The starting design is a 113-residue nanobody (VHH) modelled against a hexapeptide-repeat transferase from Flavobacteriaceae. It lies across strands and loops of the target, using all three CDRs and part of its framework. Every structure and outcome here comes from computation rather than measurement.

Target sequence: MISKVRETLWHIISAYKIFVMNKIYGMHVDPSAKVSFKAKLDKSINPKGIYIGKYSRVLYQSVILAHDYSRALKVDTIIKNNCIIGIRAIIMPGITVHEHSVVASGSVVTKDVPPHCIVAGNPARVVKEGISVSNEGQIIR

Starting nanobody: QVQLQESGGGLVQAGGSLRLSCAASGNNRLSDYMGWYRQAPGKEREFVAAITDDGNTAYADSVKGRFTISRDNAKNTVYLQMNSLKPEDTAVYYCASILGLYWGQGTQVTVSS

Folding the sequences together gives this model.
């Protein structure tokens, strides 16, 4: 009973967060995505440039930027379906993280991430290819 | 849950070497994708190195050529060989799964000039 109540409350809170991101800030977050309350999204300058696809997960204190301050540009930053953005990872402005890809914790992504891979490092590079991510967020080979 | 235990930290002079170890404890196995992170006083935790199950590696630019991550799956252990140590390498070093979901308690590395 307690775990079902806790689970139901989590779903309600998560749906509300996605509603706020989309309806208030104008982001493009799929309802099936899971975005940590502590993730840092570009809410003030270009929230409309943030895209998060189906079943993607944006973990604790990761950062997704959608403006290039140095060039005064607003750009689209796109996380496609079934991606995992690891804890404290940084996605630089204008990057596309293609489907079924994983960004390792603490990585800094400065170039588009190909599909079905794991990237790691600062700057991030591909360290594994040929993976998939289940709808439940599990890395599958 | 995987429990991770770091060891091998200590005090070393600049130019010296240390080897850190990270073992999965109990009946746990290492994750397929592991990494090392560090946190100096007053700074945020930063990425140092990562290794995949098949041995591919990635490094922060600040440690490339000086640090080597490796793993021994039979021993459920990940290593960080740290050579040519500098005072700026002084930090608590953490072992973690690559997504950051499982962390060790950390081991202090202090590099004196």
């Amino acid at each position: 009973m307690i775990s079902k109540v806790r689970e139901t409350l989590w779903h309600i809170i998560s749906a509300y967060k996605i509603f706020v991101m989309n309806k208030i800030y104008g982001m493009h977050v799929d309802p099936s995505a899971k975005v940590s309350f502590k993730a840092k999204l570009d809410k003030s300058i270009n929230p409309k440039g943030i895209y998060i696809g189906k079943y993607s997960r944006v973990l604790y204190q990761s950062v997704i930027l959608a403006h290039d301050y140095s060039r005064a540009l607003k750009v689209d930053t796109i996380i496609k379906n079934n991606c995992i953005i690891g804890i404290r990872a940084i996605i630089m402005p204008g990057i596309t993280v293609h489907e079924h890809s994983v960004v390792a914790s603490g990585s800094v992504v400065t170039k588009d991430v190909p599909p079905h891979c794991i990237v790691a490092g600062n700057p991030a590079r591909v360290v594994k290819e040929g993976i998939s991510v289940s709808n439940e967020g599990q890395i599958i080979r | 849950q995987v429990q991770l235990q770091e060891s091998g930290g200590g005090l070393v002079q600049a130019g010296g070497s240390l080897r850190l170890s990270c073992a999965a404890s109990g009946n746990n196995r290492l994750s397929d994708y592991m990494g090392w992170y560090r946190q100096a006083p007053g700074k945020e935790r930063e990425f140092v190195a990562a290794i995949t199950d098949d041995g591919n590696t990635a490094y922060a630019d600040s440690v490339k050529g000086r640090f080597t991550i490796s793993r021994d799956n039979a021993k459920n252990t990940v290593y960080l060989q740290m050579n040519s140590l500098k005072p700026e390498d002084t930090a608590v070093y953490y072992c973690a799964s690559i997504l950051g979901l499982y962390w060790g308690q950390g081991t202090q590395v202090t590099v004196s000039s």

Numbering runs sequentially along each chain, not by an antibody scheme. The binder's acidic D32, D53 and D54 form salt bridges with a basic patch, target K128 and R141, while its Y33 rests against target I118, K128 and I139. CDR2 runs along target R125 and V127. In the framework, Y37 hydrogen-bonds to target S105, and F47 covers target G106, A120 and G121. In CDR3, I98 and L99 pair their backbones with target S105 and I87, respectively. This design is the first incumbent, the best so far, from which each variant is made and against which it is judged.

## Variant 1: A58S

Does A58S in CDR2 improve binding, or is it a liability? Neither; it is predicted to be neutral. Alanine sits against target A120 and R125, whereas serine only grazes them and V127. The added hydroxyl finds no steady partner here, and the incumbent stays.

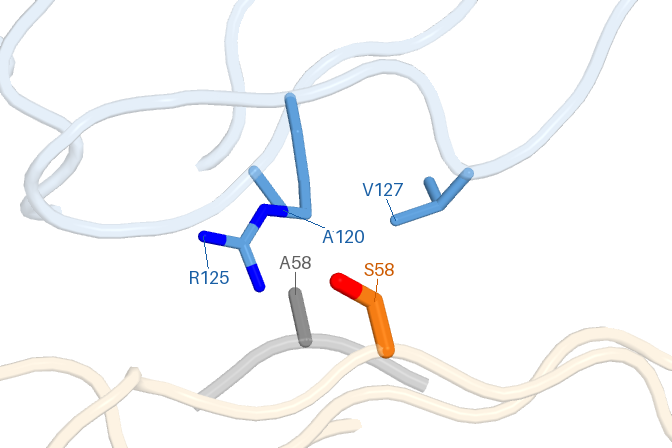
A58S beside target A120, R125 and V127, with the old side chain gray, the new one orange and target residues blue. Throughout, dashed lines are the polar contacts of just the one model drawn; the text counts only contacts that most of the models share.

## Variant 2: D54Q

Does D54Q in CDR2 make this nanobody a better binder? No, the prediction is a worse one. Aspartate forms a salt bridge with target K128, which neutral glutamine hardly reaches, and binder D53 also loses its bridge to target R141. Negative charge seems to matter beside this basic patch, and D54 stays.

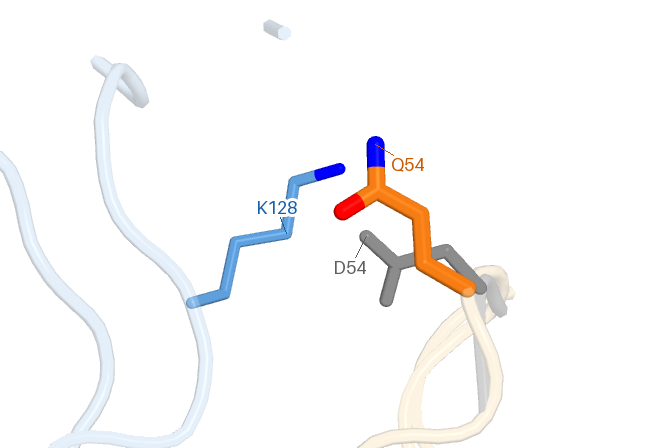
D54Q beside target K128.

## Variant 3: L99I

Would L99I in CDR3 likely compromise the binder's hold on the target? Unlikely; the predicted hold stays about the same. Isoleucine keeps the contact with target I84 and the backbone bond to I87. It also reaches target L59, while binder F47 loses contact with target A120. Either aliphatic side chain appears to suit this hydrophobic spot, and the incumbent keeps leucine.

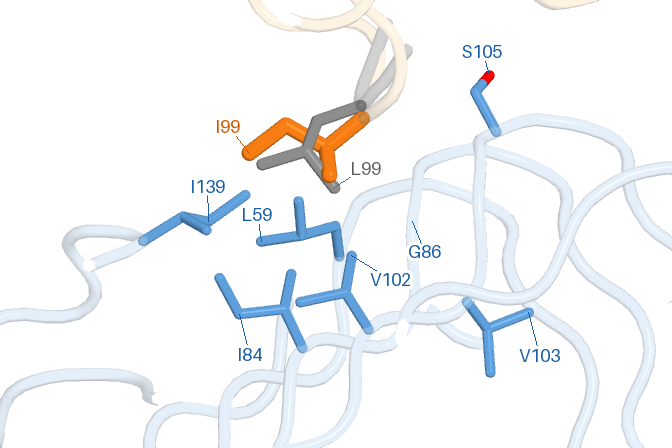
L99I among target residues including L59, I84 and V102.

## Variant 4: T57F and A58S

What's the likely effect of T57F with A58S, both in CDR2? A predicted gain in binding. Phenylalanine keeps the backbone hydrogen bond that threonine makes to target R125. Serine retains alanine's contacts with target A120 and R125 and adds a hydrogen bond to the A120 backbone, while binder N56 gains one to target R125.

Since A58S alone is neutral, phenylalanine may help seat the loop so that these bonds form, but T57F is not tested alone. Both substitutions enter the new incumbent.

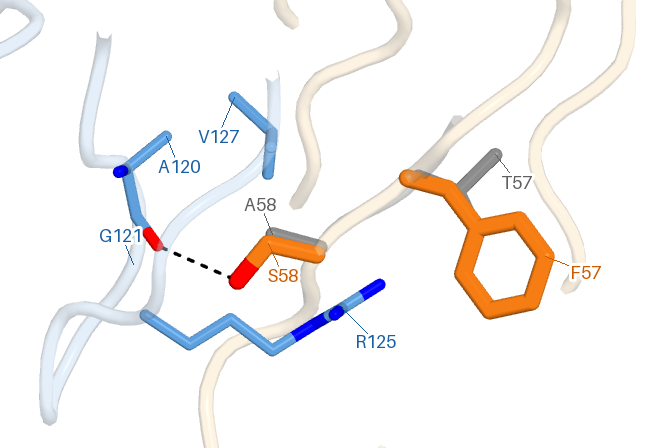
T57F and A58S beside target A120, G121, R125 and V127.

## Variant 5: Y33W and F57Y

Weaker or stronger: the binder with Y33W in CDR1 and F57Y in CDR2? Weaker, as modelled. Tryptophan keeps tyrosine's contact with target I118 but trades K128 for I139 and R141. Binder position 57 loses its backbone bond to target R125 and merely brushes V127. Both side chains grow, and this variant cannot separate their effects. Neither is kept.

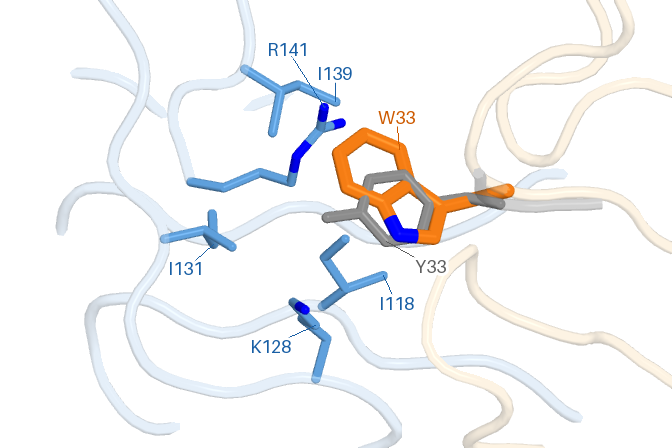
Y33W among target I118, K128, I131, I139 and R141.

## Variant 6: D53E

Does D53E in CDR2 improve binding, or is it a liability? It is a predicted liability. In this incumbent, aspartate bridges to target K128, and the longer glutamate reaches R141 as well. Binder N56 loses its hydrogen bond to target R125, but this exchange does not clearly explain the decline. An extra salt bridge is no guarantee of improvement, and D53 stays.

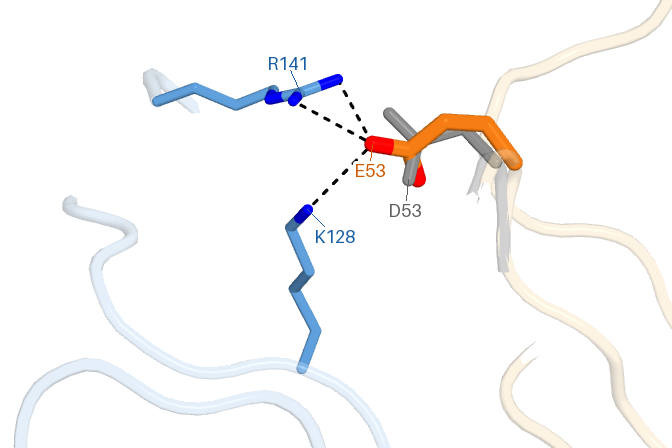
D53E beside target K128 and R141.

## Variant 7: T52A

Does T52A in CDR2 make for a better binder? No, it is computed to be much the same. Threonine leans on target V127, and alanine on K128 instead. Binder D53 gains contact with target R141, while hydrogen bonds from binder N56 to target R125 and from binder D61 to target N122 disappear. The threonine side chain seems dispensable, though the incumbent retains it.

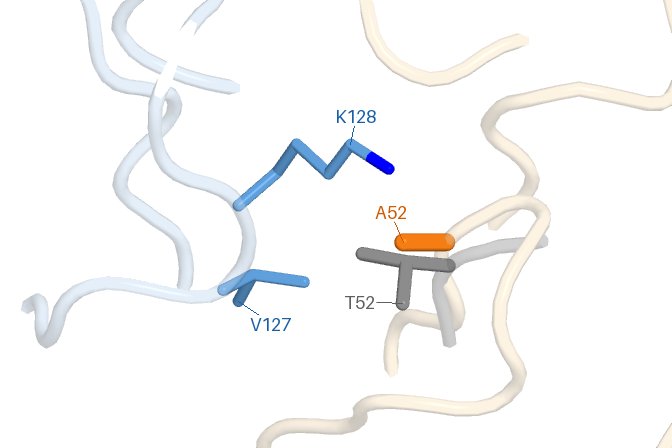
T52A beside target V127 and K128.

## Variant 8: N56F and I98N

Would N56F in CDR2 with I98N in CDR3 likely compromise the binder's hold? Yes, severely, according to the prediction. In the incumbent, N56 hydrogen-bonds to target R125 and the V127 backbone, while I98 touches target A104 and pairs with the S105 backbone.

The variant cannot be placed reliably, so its contacts are unknown. A phenyl ring cannot replace an amide's hydrogen bonds, and asparagine is a poor stand-in for a hydrophobic side chain, so either could be responsible. Both are dropped.

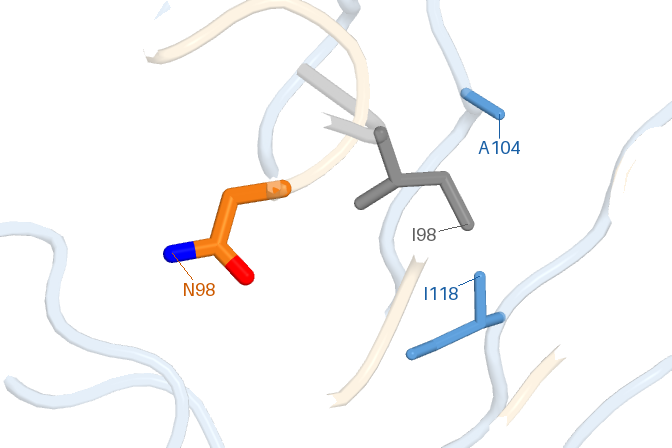
I98N near target A104 and I118, with the variant laid onto the earlier design's pose.

## Variant 9: N56Y

What's the likely effect of N56Y in CDR2? A large loss in predicted binding. Asparagine's hydrogen bonds to target R125 and V127 vanish, and tyrosine only skims V127 and K128. Binder F47, T52 and D53 lose their contacts with target G106, V127 and K128, respectively, although binder D61 gains a salt bridge to target R125. The ring probably disturbs a stretch of interface that fits a small amide. N56 stays.

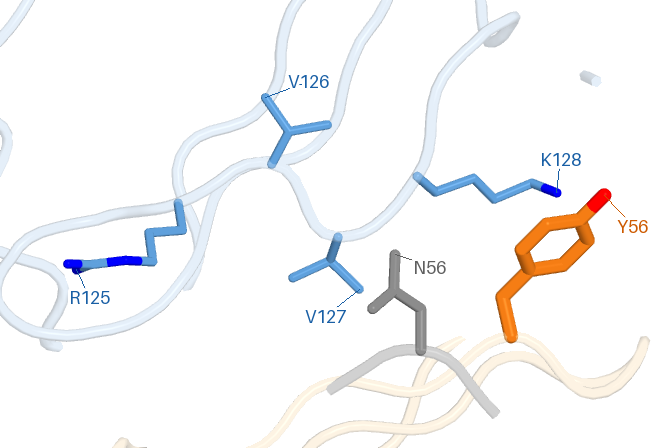
N56Y beside target R125, V126, V127 and K128.

## Variant 10: F57P and I98V

Weaker or stronger: the binder with F57P in CDR2 and I98V in CDR3? Much weaker, by prediction, with no dependable bound arrangement. Proline constrains the backbone and lacks an amide hydrogen, which could upset the segment where F57 bonds to target R125. Valine shortens the side chain resting on target A104, next to the backbone pairing with target S105. Neither effect is isolated, and the incumbent stands.

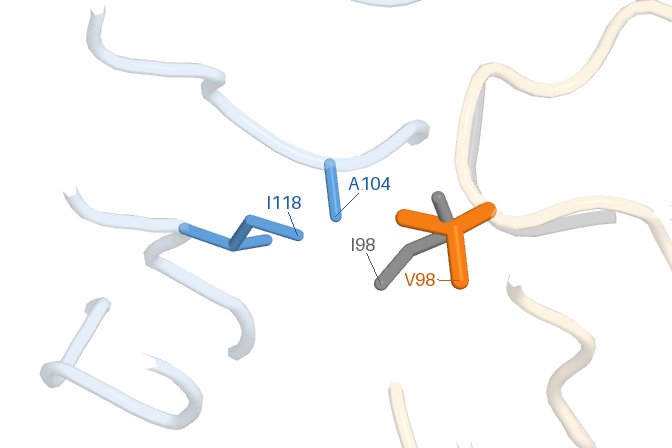
I98V near target A104 and I118.

## Variant 11: S58M

Does S58M in CDR2 improve binding, or is it a liability? It is modelled as a major liability. Serine nestles against target A120 and R125 and bonds to the A120 backbone, whereas methionine leaves A120 and lies against R125 and V127. Binder N56 and F57 lose their hydrogen bonds to target R125, and binder F47 parts from target G106. With alanine and serine both tolerated, the site appears to need a small residue. S58 stays.

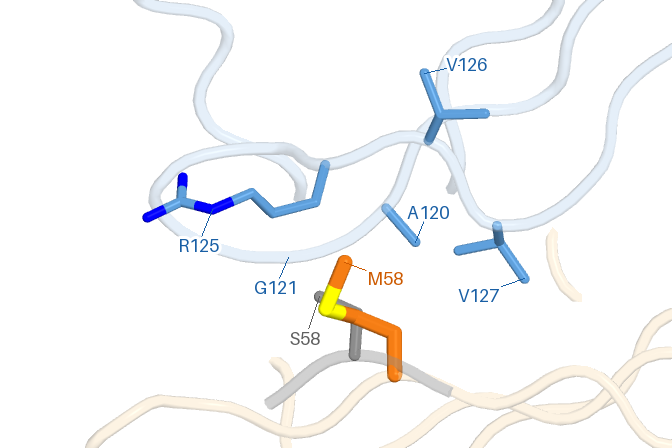
S58M among target A120, G121, R125, V126 and V127.

## Variant 12: T52Y and F57I

Do T52Y and F57I, both in CDR2, make a better binder? No, a far worse one is predicted. The incumbent's T52 touches target V127 and its F57 backbone bonds to target R125, but the variant yields no trustworthy pose for comparison. Tyrosine might crowd the interface, or β-branched isoleucine might reshape the loop. Neither is carried forward.

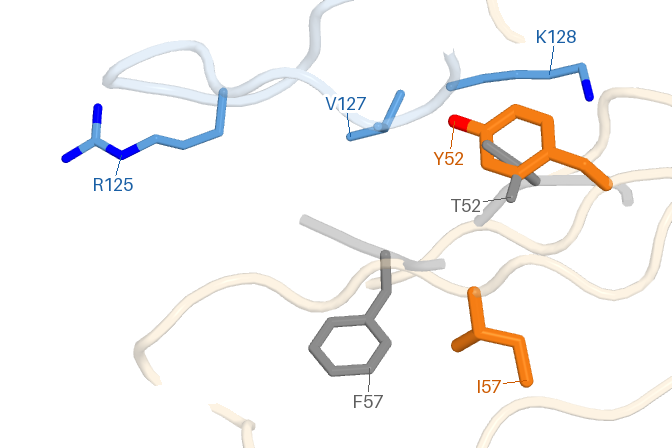
T52Y and F57I near target R125, V127 and K128.

## Variant 13: G100N

Would G100N in CDR3 likely compromise the binder's hold? Unlikely; the hold is expected to tighten. Glycine scarcely meets target I87 and S105, whereas asparagine settles against S105. The backbones of binder I98 and L99 gain hydrogen bonds to that serine, and L99 reaches target V102 while giving up its backbone bond to target I87. CDR3 seems to reseat itself around target S105. This variant becomes the incumbent.

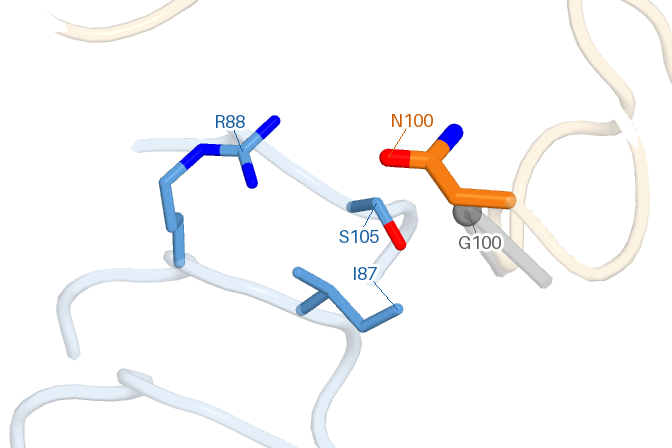
G100N beside target I87, R88 and S105.

## Variant 14: Y33W

What's the likely effect of Y33W in CDR1 on its own? A steep loss in computed binding. Tyrosine fits against target I118, K128 and I139, while the tryptophan variant has no reliable placement. The larger ring may fit poorly here. That could also contribute to the decline in variant 5, although that loss is smaller and the background differs. Y33 stays.

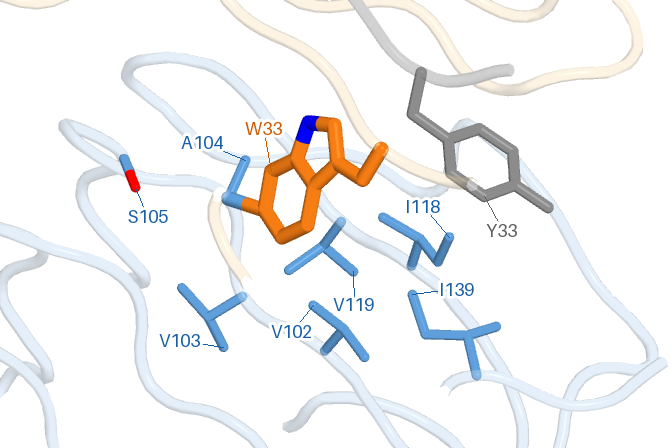
Y33W among target residues including V102, A104, I118 and I139.

## Variant 15: Y59W

Weaker or stronger: the binder with Y59W in CDR2? Stronger, as predicted. Tyrosine makes only glancing contact with target G121 and N122. Tryptophan lies against target R125, and its backbone hydrogen-bonds to R125 and the N122 backbone. A broad aromatic ring plausibly suits the arginine's long, positively charged side chain.

Binder S58 also gains a hydrogen bond to target R125 as binder F57 loses its own, and framework E44 forms a salt bridge with target R88. Y59W joins the incumbent.

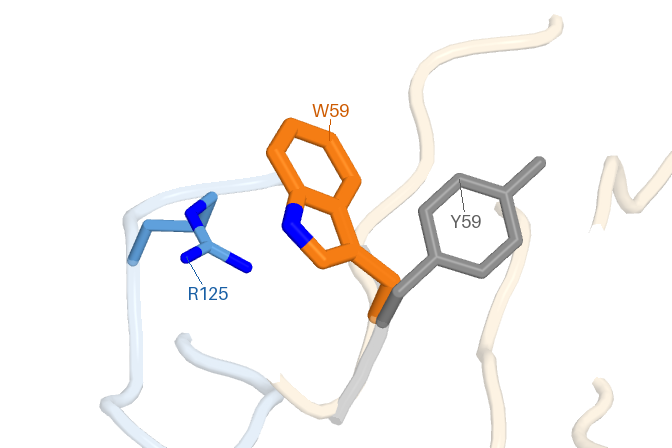
Y59W beside target R125.

## Variant 16: R29Y

Does R29Y in CDR1 improve binding, or is it a liability? The prediction makes it a liability. Neither residue touches the target consistently, so direct contacts offer no explanation. Binder L99 loses its backbone bond to target S105, and binder N100 its contact there, suggesting an indirect effect on CDR3. R29 stays.

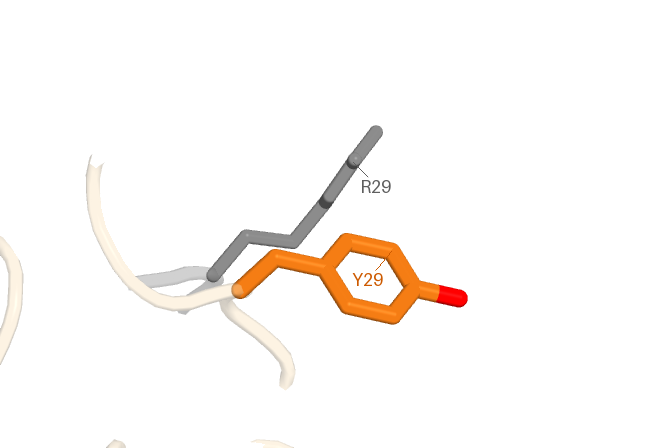
R29Y, with no target residue close enough to be drawn.

## What this target wants

The best design overall is variant 15, which carries T57F, A58S, Y59W and G100N. It is predicted to bind far better than the starting design, with a confidently modelled interface.

Final sequence: QVQLQESGGGLVQAGGSLRLSCAASGNNRLSDYMGWYRQAPGKEREFVAAITDDGNFSWADSVKGRFTISRDNAKNTVYLQMNSLKPEDTAVYYCASILNLYWGQGTQVTVSS

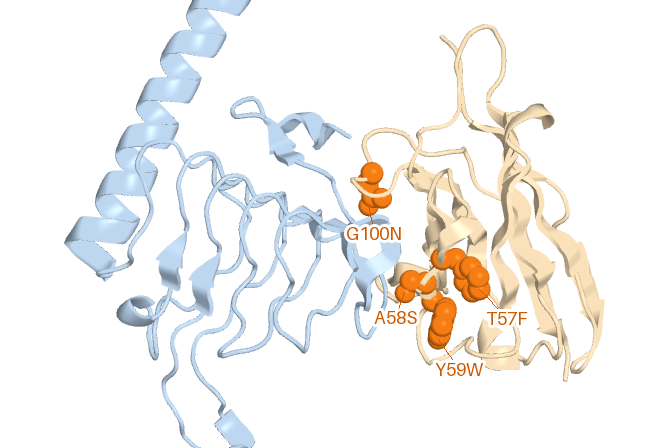
The whole final complex, with the target pale blue, the binder pale orange and side chains that differ from the start as orange spheres.

The predictions favor acidic binder residues facing target K128 and R141. Aspartates 32, 53 and 54 fill this role, and neither lengthening D53 nor replacing D54 with glutamine pays. Nearby, tyrosine is preferred to tryptophan at binder position 33.

Along target A120 to V127, they favor a compact hydrogen-bonding asparagine at binder position 56, a small residue at 58 (serine, paired with F57) and tryptophan at 59. Around target A104 and S105, they favor asparagine at binder position 100 beside hydrophobic I98 and L99, with isoleucine tolerated at 99. Framework Y37, E44, F47 and D61 complete the modelled interface but are untested.

The predictions argue against bulky replacements at binder positions 56 and 58, and against tyrosine at 29 despite its lack of steady contact. Alanine is tolerated at 52, while T52Y, I98N, I98V and tyrosine, proline or isoleucine at 57 warrant caution, though each is seen only alongside another substitution.